A lone aspartate is the most distinctive residue of this site: the only acid on a surface that is otherwise mostly greasy or uncharged, with one arginine nearby. The target is a CoA-binding protein from Bacteroidota, and the binder is a nanobody, numbered sequentially along the chain shown rather than by an antibody scheme. All structures and binding effects described here are computed, not measured in a laboratory.

Target sequence: MKTLVIGATTNKERYAYRAINSLIDKSHQVVAIGVKPGMALDVEIETEKIPFKSVDTVTLYVNPTIQKEYYDYVVSLKPRRVIFNPGTENPEFVQLLEQNGIDSEIACTLVLLATNQY

Starting nanobody: QVQLVESGGGLVQAGGSLRLSCTASGYTSNLAFMAWYRQAPGKERELVAAITPGGFALYADSVKGRFTISRDNTKNTVSLQMDSLKPEDTAVYYCNANLFDGSSGKLEPFWGQGTQVTVSS

In silico complex, binder last:
Amino acid sequence: MKTLVIGATTNKERYAYRAINSLIDKSHQVVAIGVKPGMALDVEIETEKIPFKSVDTVTLYVNPTIQKEYYDYVVSLKPRRVIFNPGTENPEFVQLLEQNGIDSEIACTLVLLATNQY
Amino acid sequence: QVQLVESGGGLVQAGGSLRLSCTASGYTSNLAFMAWYRQAPGKERELVAAITPGGFALYADSVKGRFTISRDNTKNTVSLQMDSLKPEDTAVYYCNANLFDGSSGKLEPFWGQGTQVTVSS
Repeated sequence: MKTLVIGATTNKERYAYRAINSLIDKSHQVVAIGVKPGMALDVEIETEKIPFKSVDTVTLYVNPTIQKEYYDYVVSLKPRRVIFNPGTENPEFVQLLEQNGIDSEIACTLVLLATNQY
Repeated sequence: QVQLVESGGGLVQAGGSLRLSCTASGYTSNLAFMAWYRQAPGKERELVAAITPGGFALYADSVKGRFTISRDNTKNTVSLQMDSLKPEDTAVYYCNANLFDGSSGKLEPFWGQGTQVTVSS
């Protein structure tokens, strides 16, 4: 299944990078958007809102203020779900997702992957 | 070497309570999360609960509302408070720790030897 990571980084110590690593290790397809271009493992970090196709899951590693720029974009991708990692919780976005038939989940992506709950 | 030591298992009557503890040693500060799994005879090992250092907790549906996972940061201990126990909770319970490998950044799991929990009717 394809996962879009919003807030991707080349910094190996950040949870977004660790999530990309775990997604690849579990054989998920990964696409990534971040503020700086670069590579997270073999995943190219895009700096623009690419209209990726067939995105099943969006996992958020950006705060609610930054998320406002992504509302229409994420809805346009029509994912099955959006995951709000710790520190990214956003009731306004959750309400928007519900209005558009998109599931929301407040969870840690790393824990879901490691426990086979992804 | 990472080592995990479970304690607190035993025999209890249905409706009773037990508290499991797991003490981790021999690791760096790269802990991603700790978990409890269980395995009943003839069944696959299954997740019971997981907890991160930041306090995010995840529970299997079968134990929600009855079990509580917690972490004591001062003692490197994770605990599982098991209330309202049922015979179906009978299993060997394993402590699990997941650490980031410093060079690869991948998660590496570590397991305790397990502690038996038996719930009689």

The aspartate is the target's D25, and the nanobody's K106, in CDR3, forms a salt bridge with it. Also in CDR3, F100 lies against the target's Y15, R18 and L110, and the backbone of S104 hydrogen-bonds to N21. F33 (CDR1), L47 (framework), and F56 and L58 (both CDR2) cover the target's stretch from A107 to Q117. Each mutant below is compared with the parent sequence, meaning the best design so far.

**Mutant 1: L58P**

In CDR2, L58P swaps a flexible greasy side chain for a rigid ring. What happens to binding?

Prediction: affinity is expected to be greatly reduced, and the parent sequence stays. L58 rests on the target's L112 and Q117; with P58 the model finds no reliable placement for the binder. Proline restricts the backbone, which may disturb the loop.

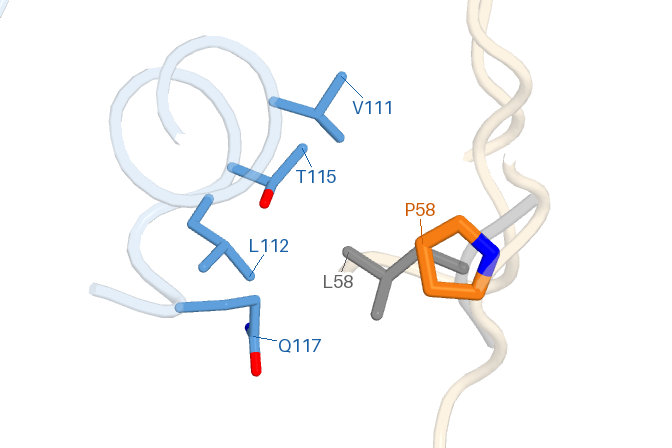
L58P laid onto the earlier design's pose, with the old side chain gray, the new one orange and target residues V111, L112, T115 and Q117 blue. Here and below, any dashes link polar atoms that lie close in one sampled model; the text goes by what most predictions agree on, which may be fewer bonds.

**Mutant 2: F33V**

F33V, in CDR1, trades an aromatic ring for a small branched side chain. Does the smaller group serve as well?

Prediction: no, the mutant scores below the parent sequence, which is kept. F33 covers the target's V111, A114 and T115, while V33 reaches only V111 and A114. L58 gains contact with V111, but this does not make up the difference. Valine is probably too small to fill the space.

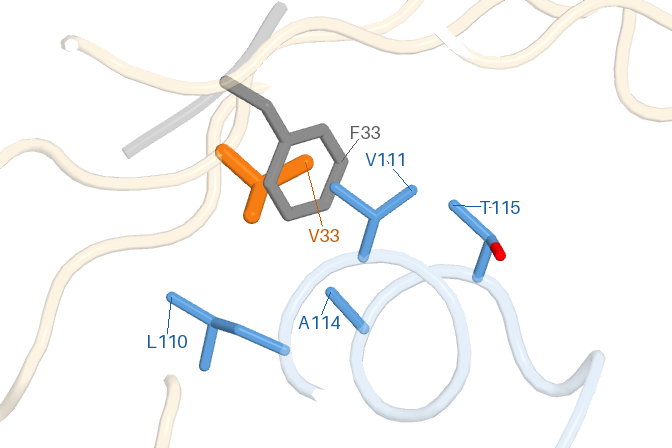
F33V beside target residues L110, V111, A114 and T115.

**Mutant 3: A50N**

At position 50 in CDR2, A50N replaces a tiny nonpolar side chain with a larger polar one. Is the change tolerated?

Prediction: the effect is strongly negative, so A50 remains. A50 makes only slight contact with the target's V111 and T115, yet with N50 no dependable pose emerges. The added size and polarity probably fit poorly here.

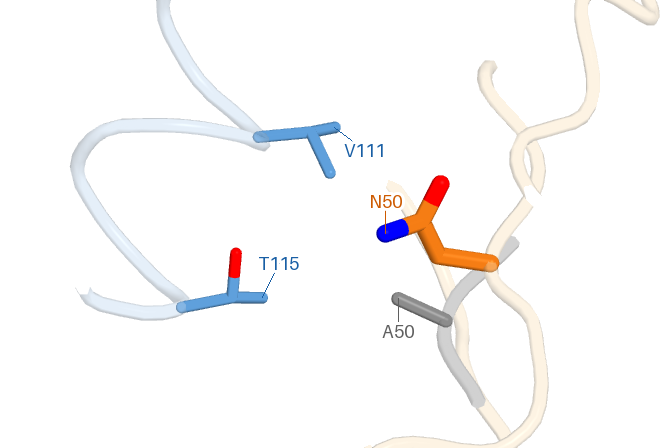
A50N beside target residues V111 and T115.

**Mutant 4: L58H**

L58H puts a polar aromatic ring in place of leucine in CDR2. How does histidine compare?

Prediction: binding is improved, and H58 is carried forward into the parent sequence. The contacts explain this only partly. H58 touches the target's V111, L112 and Q117 lightly, where L58 rested firmly on L112 and Q117. Nearby, F56 gains P86 and I106 but gives up V111, and L47 loses Q117. Histidine's polarity may suit Q117 better than leucine does.

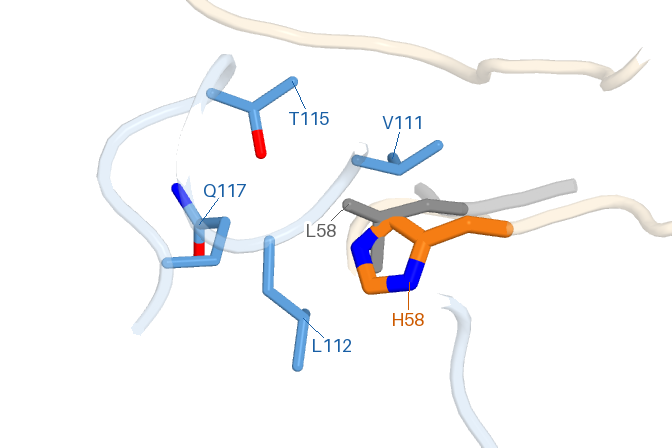
L58H beside target residues V111, L112, T115 and Q117.

**Mutant 5: P53I, D101E**

This mutant pairs P53I in CDR2, a ring exchanged for a branched greasy chain, with D101E in CDR3, which lengthens an acid. What is the joint effect?

Prediction: the pair is expected to enhance affinity, and both mutations join the parent sequence. The contacts do not show why. Residue 53 grazes the target's Y15 before and after, and residue 101 has no lasting contact in either form. The gain belongs to the pair, not to either mutation alone.

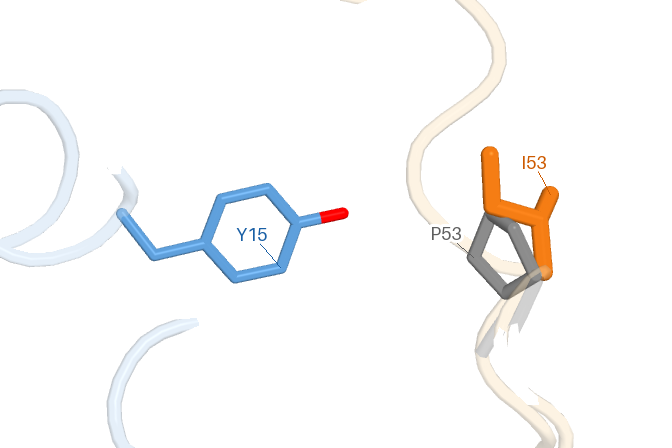
P53I beside target residue Y15.

**Mutant 6: H58G**

H58G removes the side chain at position 58 in CDR2. Can the interface do without it?

Prediction: the mutant is expected to bind much more weakly, and H58 stays. H58 lightly touches the target's L112 and Q117; G58 only brushes V111, T115 and Q117, and the whole pose shifts. F33 gives up A114 and T115 for C108, while L47 exchanges T115 for A114. Without a side chain, glycine probably cannot hold the loop's place.

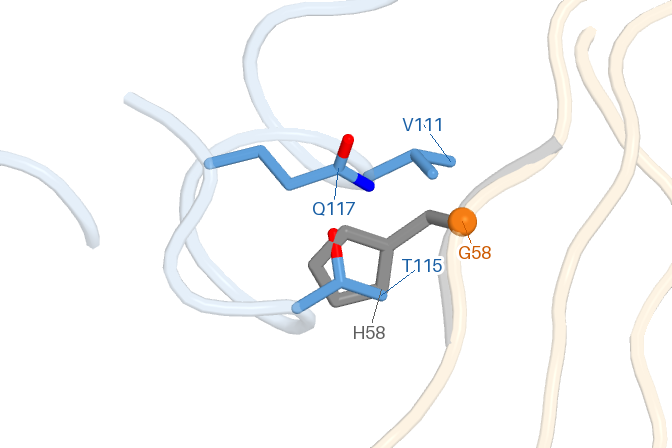
H58G, with the old binder laid onto the new pose, beside target residues V111, T115 and Q117.

**Mutant 7: I53N, S104Y**

I53N makes a greasy CDR2 position polar, and S104Y puts a bulky aromatic ring into CDR3. Do they work together?

Prediction: predicted binding is sharply reduced, and neither mutation is kept. I53 had a slight contact with the target's Y15, which N53 lacks. S104's backbone hydrogen bond to N21 disappears, and Y104 lies against K12 instead. Losing that bond may matter, but the two mutations cannot be separated.

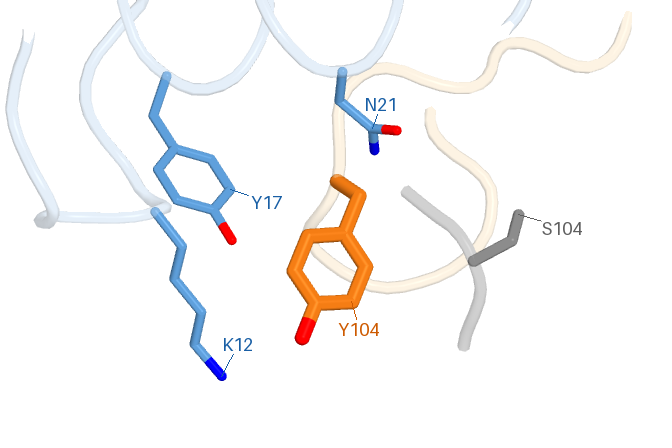
S104Y, with the old binder laid onto the new pose, beside target residues K12, Y17 and N21.

**Mutant 8: A32F**

A32F turns a very small CDR1 residue into a large aromatic one. What does the ring do?

Prediction: the mutant scores above the parent sequence, and F32 is carried forward. A32 has no lasting contact with the target, whereas F32 lies against Y15, C108 and L110. K106 also gains N21, while T52 lets go of C108. The ring probably adds greasy, aromatic contact where there was none.

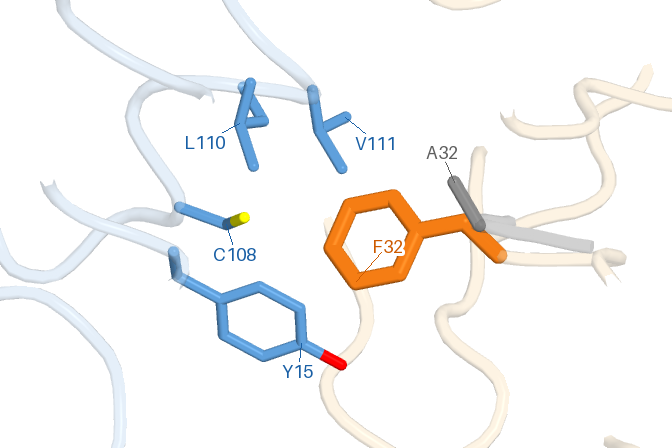
A32F beside target residues Y15, C108, L110 and V111.

**Mutant 9: H58W, F100E**

H58W enlarges the ring in CDR2, and F100E replaces a CDR3 ring with an acid. Does the new charge help?

Prediction: the joint effect is strongly negative, and the parent sequence is unchanged. W58 settles on the target's Q117. E100 forms a salt bridge with R18, but F100's contact with Y15 is gone. One salt bridge apparently does not repay what the pair costs, though the share of each mutation is unknown.

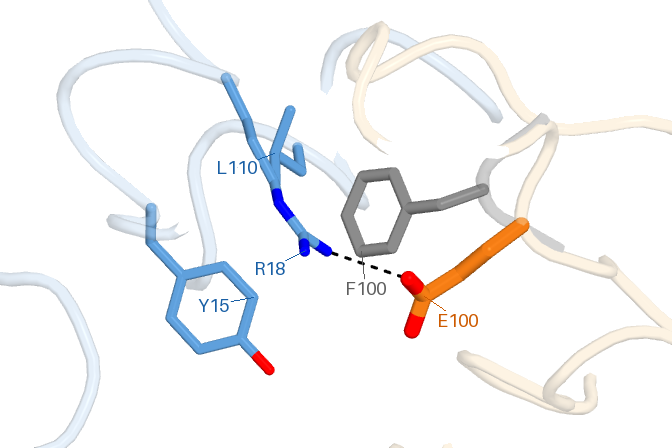
F100E beside target residues Y15, R18 and L110.

**Mutant 10: F56M, F100L**

Both mutations replace a phenylalanine with a greasy, non-aromatic chain: F56M in CDR2 and F100L in CDR3. Is greasiness enough?

Prediction: affinity is expected to fall, so both phenylalanines stay. M56 keeps the target's P86, I106 and A107 and adds C108. L100 holds R18 but loses Y15. H58's side chain gains a hydrogen bond to the backbone of C108, yet S104's backbone bond to N21 is lost and K106 pulls away from N21 and D25. The CDR3 losses may outweigh the gains; the pair leaves the cause open.

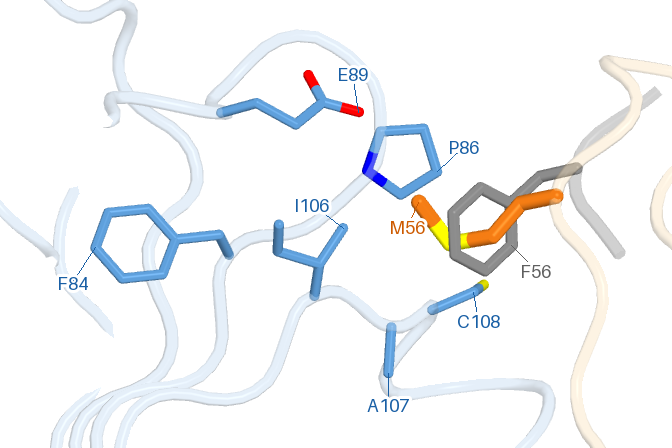
F56M beside target residues F84, P86, E89, I106, A107 and C108.

**Mutant 11: F33K**

F33K places a positive charge at a CDR1 position held by an aromatic ring. Will the site accept it?

Prediction: binding is much reduced, and F33 is retained. F33 sits on the target's V111, A114 and T115; K33 leaves the binder without a trustworthy pose. None of those three residues offers a charge to pair with lysine, which probably explains the loss.

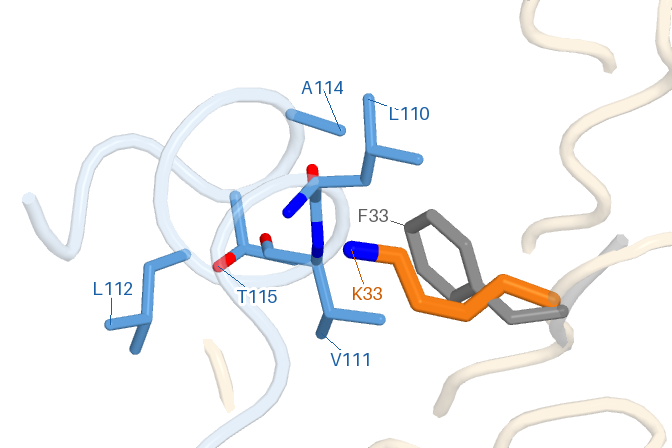
F33K laid onto the earlier design's pose, beside target residues L110, V111, L112, A114 and T115.

**Mutant 12: F32V**

F32V shrinks the CDR1 ring to a small branched chain. How much does its size matter?

Prediction: the mutant is predicted to bind far more weakly, so F32 stays. F32 covers the target's Y15, C108 and L110, while V32 only skims R18 and L110. T52 and H58 both pick up C108, but K106 loses N21. Valine is probably too small to replace the ring.

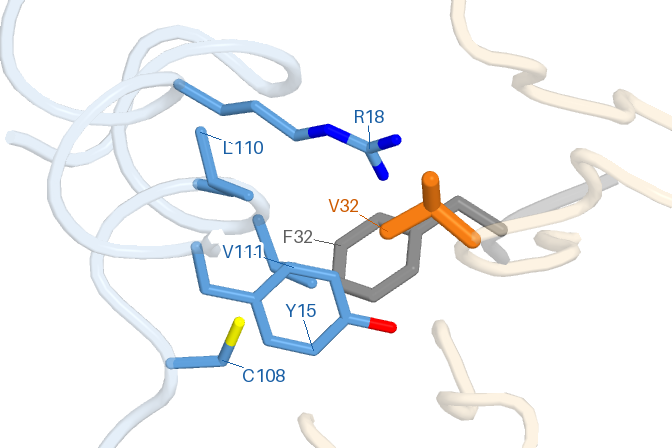
F32V beside target residues Y15, R18, C108, L110 and V111.

**Mutant 13: T52S**

T52S removes a single methyl group in CDR2. Is so small a change noticeable?

Prediction: yes, predicted binding is reduced, and T52 is kept. T52 has a light contact with the target's V111 that S52 loses, although H58 gains L112. The missing methyl probably costs a little greasy contact.

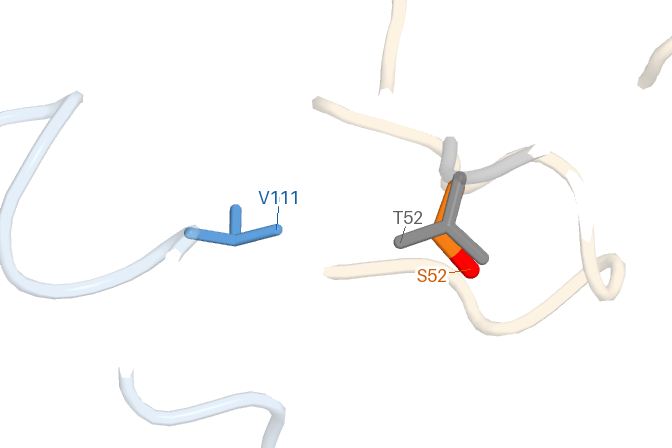
T52S beside target residue V111.

**Mutant 14: F56W, K106R**

F56W offers a larger ring in CDR2, and K106R exchanges one positive side chain for another in CDR3. Does either kind of swap matter?

Prediction: together they leave binding essentially unchanged, and the parent sequence stands. W56 keeps the target's P86 and A107, trading I106 for C108 and V111. R106 retains the salt bridge with D25 but loses N21. Aromaticity at 56 and charge at 106 are both preserved, which fits the result.

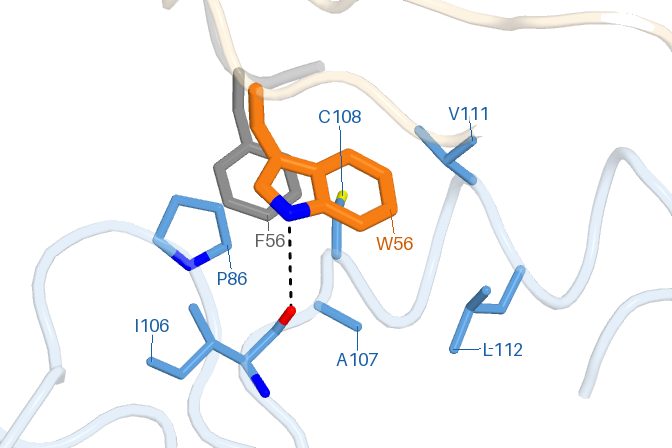
F56W beside target residues P86, I106, A107, C108, V111 and L112.

**Mutant 15: F32I, F100L**

Two rings become branched greasy chains, F32I in CDR1 and F100L in CDR3. Can they be spared together?

Prediction: the pair scores far below the parent sequence, and neither is adopted. I32 only grazes the target's Y15 and R18, losing C108 and L110. L100 keeps R18 but not Y15. Aromatic contact with Y15 is probably part of the loss, but the pair does not say which mutation costs more.

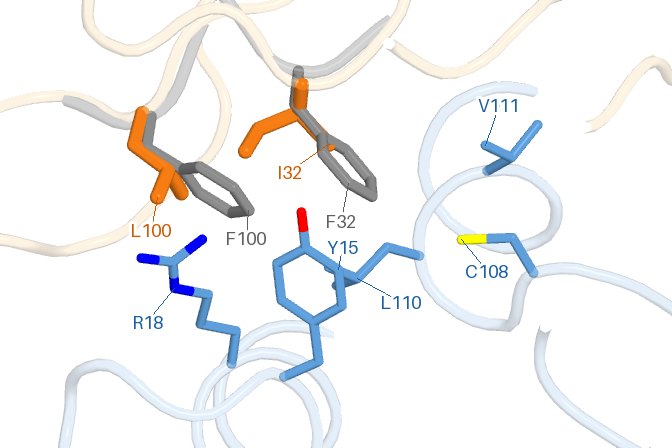
F32I and F100L beside target residues Y15, R18, C108, L110 and V111.

**Mutant 16: F32I, G105Y**

F32I comes here with G105Y, which adds a large ring to CDR3. Does the new ring compensate?

Prediction: no, affinity is expected to drop severely, and the parent sequence remains. I32 has only slight contact with the target's Y15, R18 and L110. Y105 lies against K12, and its backbone hydrogen-bonds to N21, but K106 loses N21 and L47 loses Q117. The new CDR3 contacts do not rescue the pair.

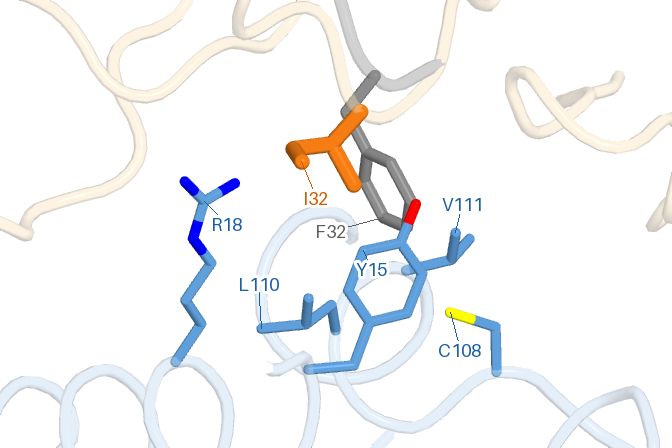
F32I beside target residues Y15, R18, C108, L110 and V111.

**Mutant 17: F32I**

Here F32I stands alone in CDR1. What does it do unaided?

Prediction: by itself it has a strongly negative predicted effect, so F32 stays. I32 rests on the target's R18 and L110 but loses Y15 and C108. G105's backbone gains a hydrogen bond to N21, without making up the deficit. Isoleucine is greasy but not aromatic, which probably matters beside Y15.

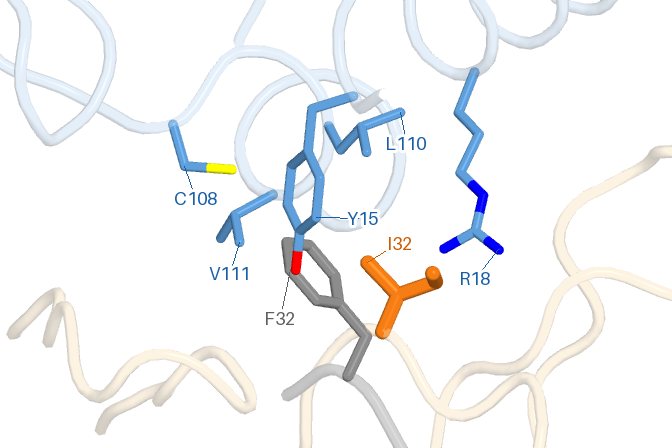
F32I as a single mutation, beside target residues Y15, R18, C108, L110 and V111.

**Mutant 18: F32R**

F32R puts a long, positively charged side chain at the same CDR1 position. Does the site welcome it?

Prediction: predicted binding is greatly reduced, and F32 is kept. With R32, the contacts to the target's Y15, C108 and L110 give way to a model with no reliable pose. Nearby R18 is also positive, so repulsion may contribute.

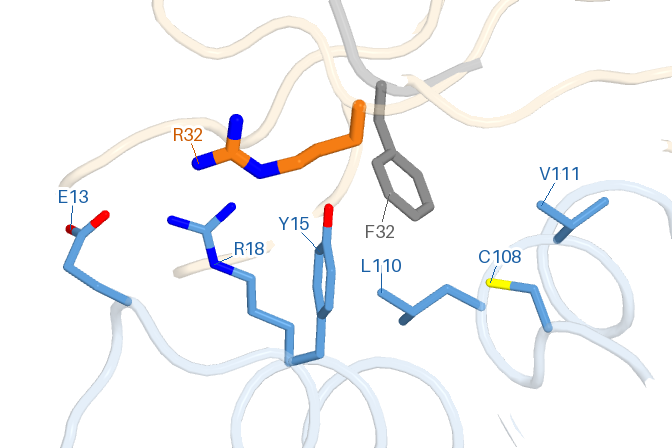
F32R beside target residues E13, Y15, R18, C108, L110 and V111.

**What this target wants from a binder**

The best design carries A32F, P53I, L58H and D101E, and is predicted to bind far more tightly than the starting nanobody.

Final nanobody: QVQLVESGGGLVQAGGSLRLSCTASGYTSNLFFMAWYRQAPGKERELVAAITIGGFAHYADSVKGRFTISRDNTKNTVSLQMDSLKPEDTAVYYCNANLFEGSSGKLEPFWGQGTQVTVSS

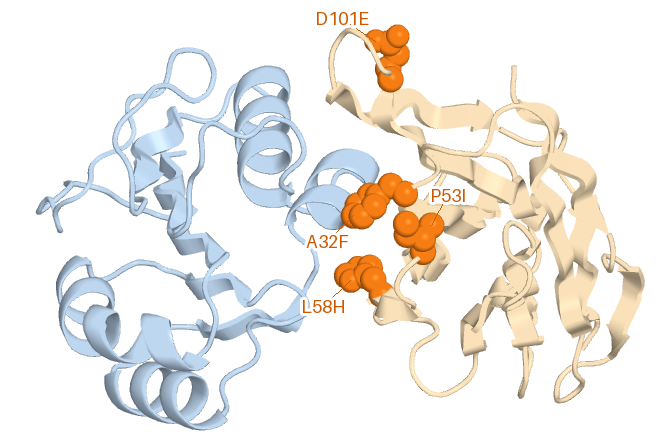
The whole final complex, with the target pale blue, the binder pale orange and the side chains that differ from the start shown as orange spheres.

The predictions favor aromatic rings in CDR1. At 32, phenylalanine meets Y15, C108 and L110, and alanine, valine, isoleucine and arginine all score lower. At 33, phenylalanine covers V111, A114 and T115; valine is worse, and lysine much worse.

In CDR2, they favor a small alanine at 50, threonine over serine at 52, and histidine at 58 over leucine, proline or glycine. Tryptophan at 58 was tried only alongside F100E, so its own effect is unknown. At 56, a large greasy side chain facing P86 and A107 looks suitable, though its replacements were tested only in pairs.

In CDR3, the design keeps phenylalanine at 100 against Y15 and R18, a backbone hydrogen bond from S104 to N21, and a positive charge at 106 for D25. Evidence on these positions comes only from paired mutations, so it is suggestive. The separate contributions of I53 and E101 also remain unresolved.

What the predictions advise against is clearest in CDR1: charge at 32 or 33, or side chains too small to cover the greasy surface. In CDR2, they also disfavor asparagine at 50 and proline or glycine at 58.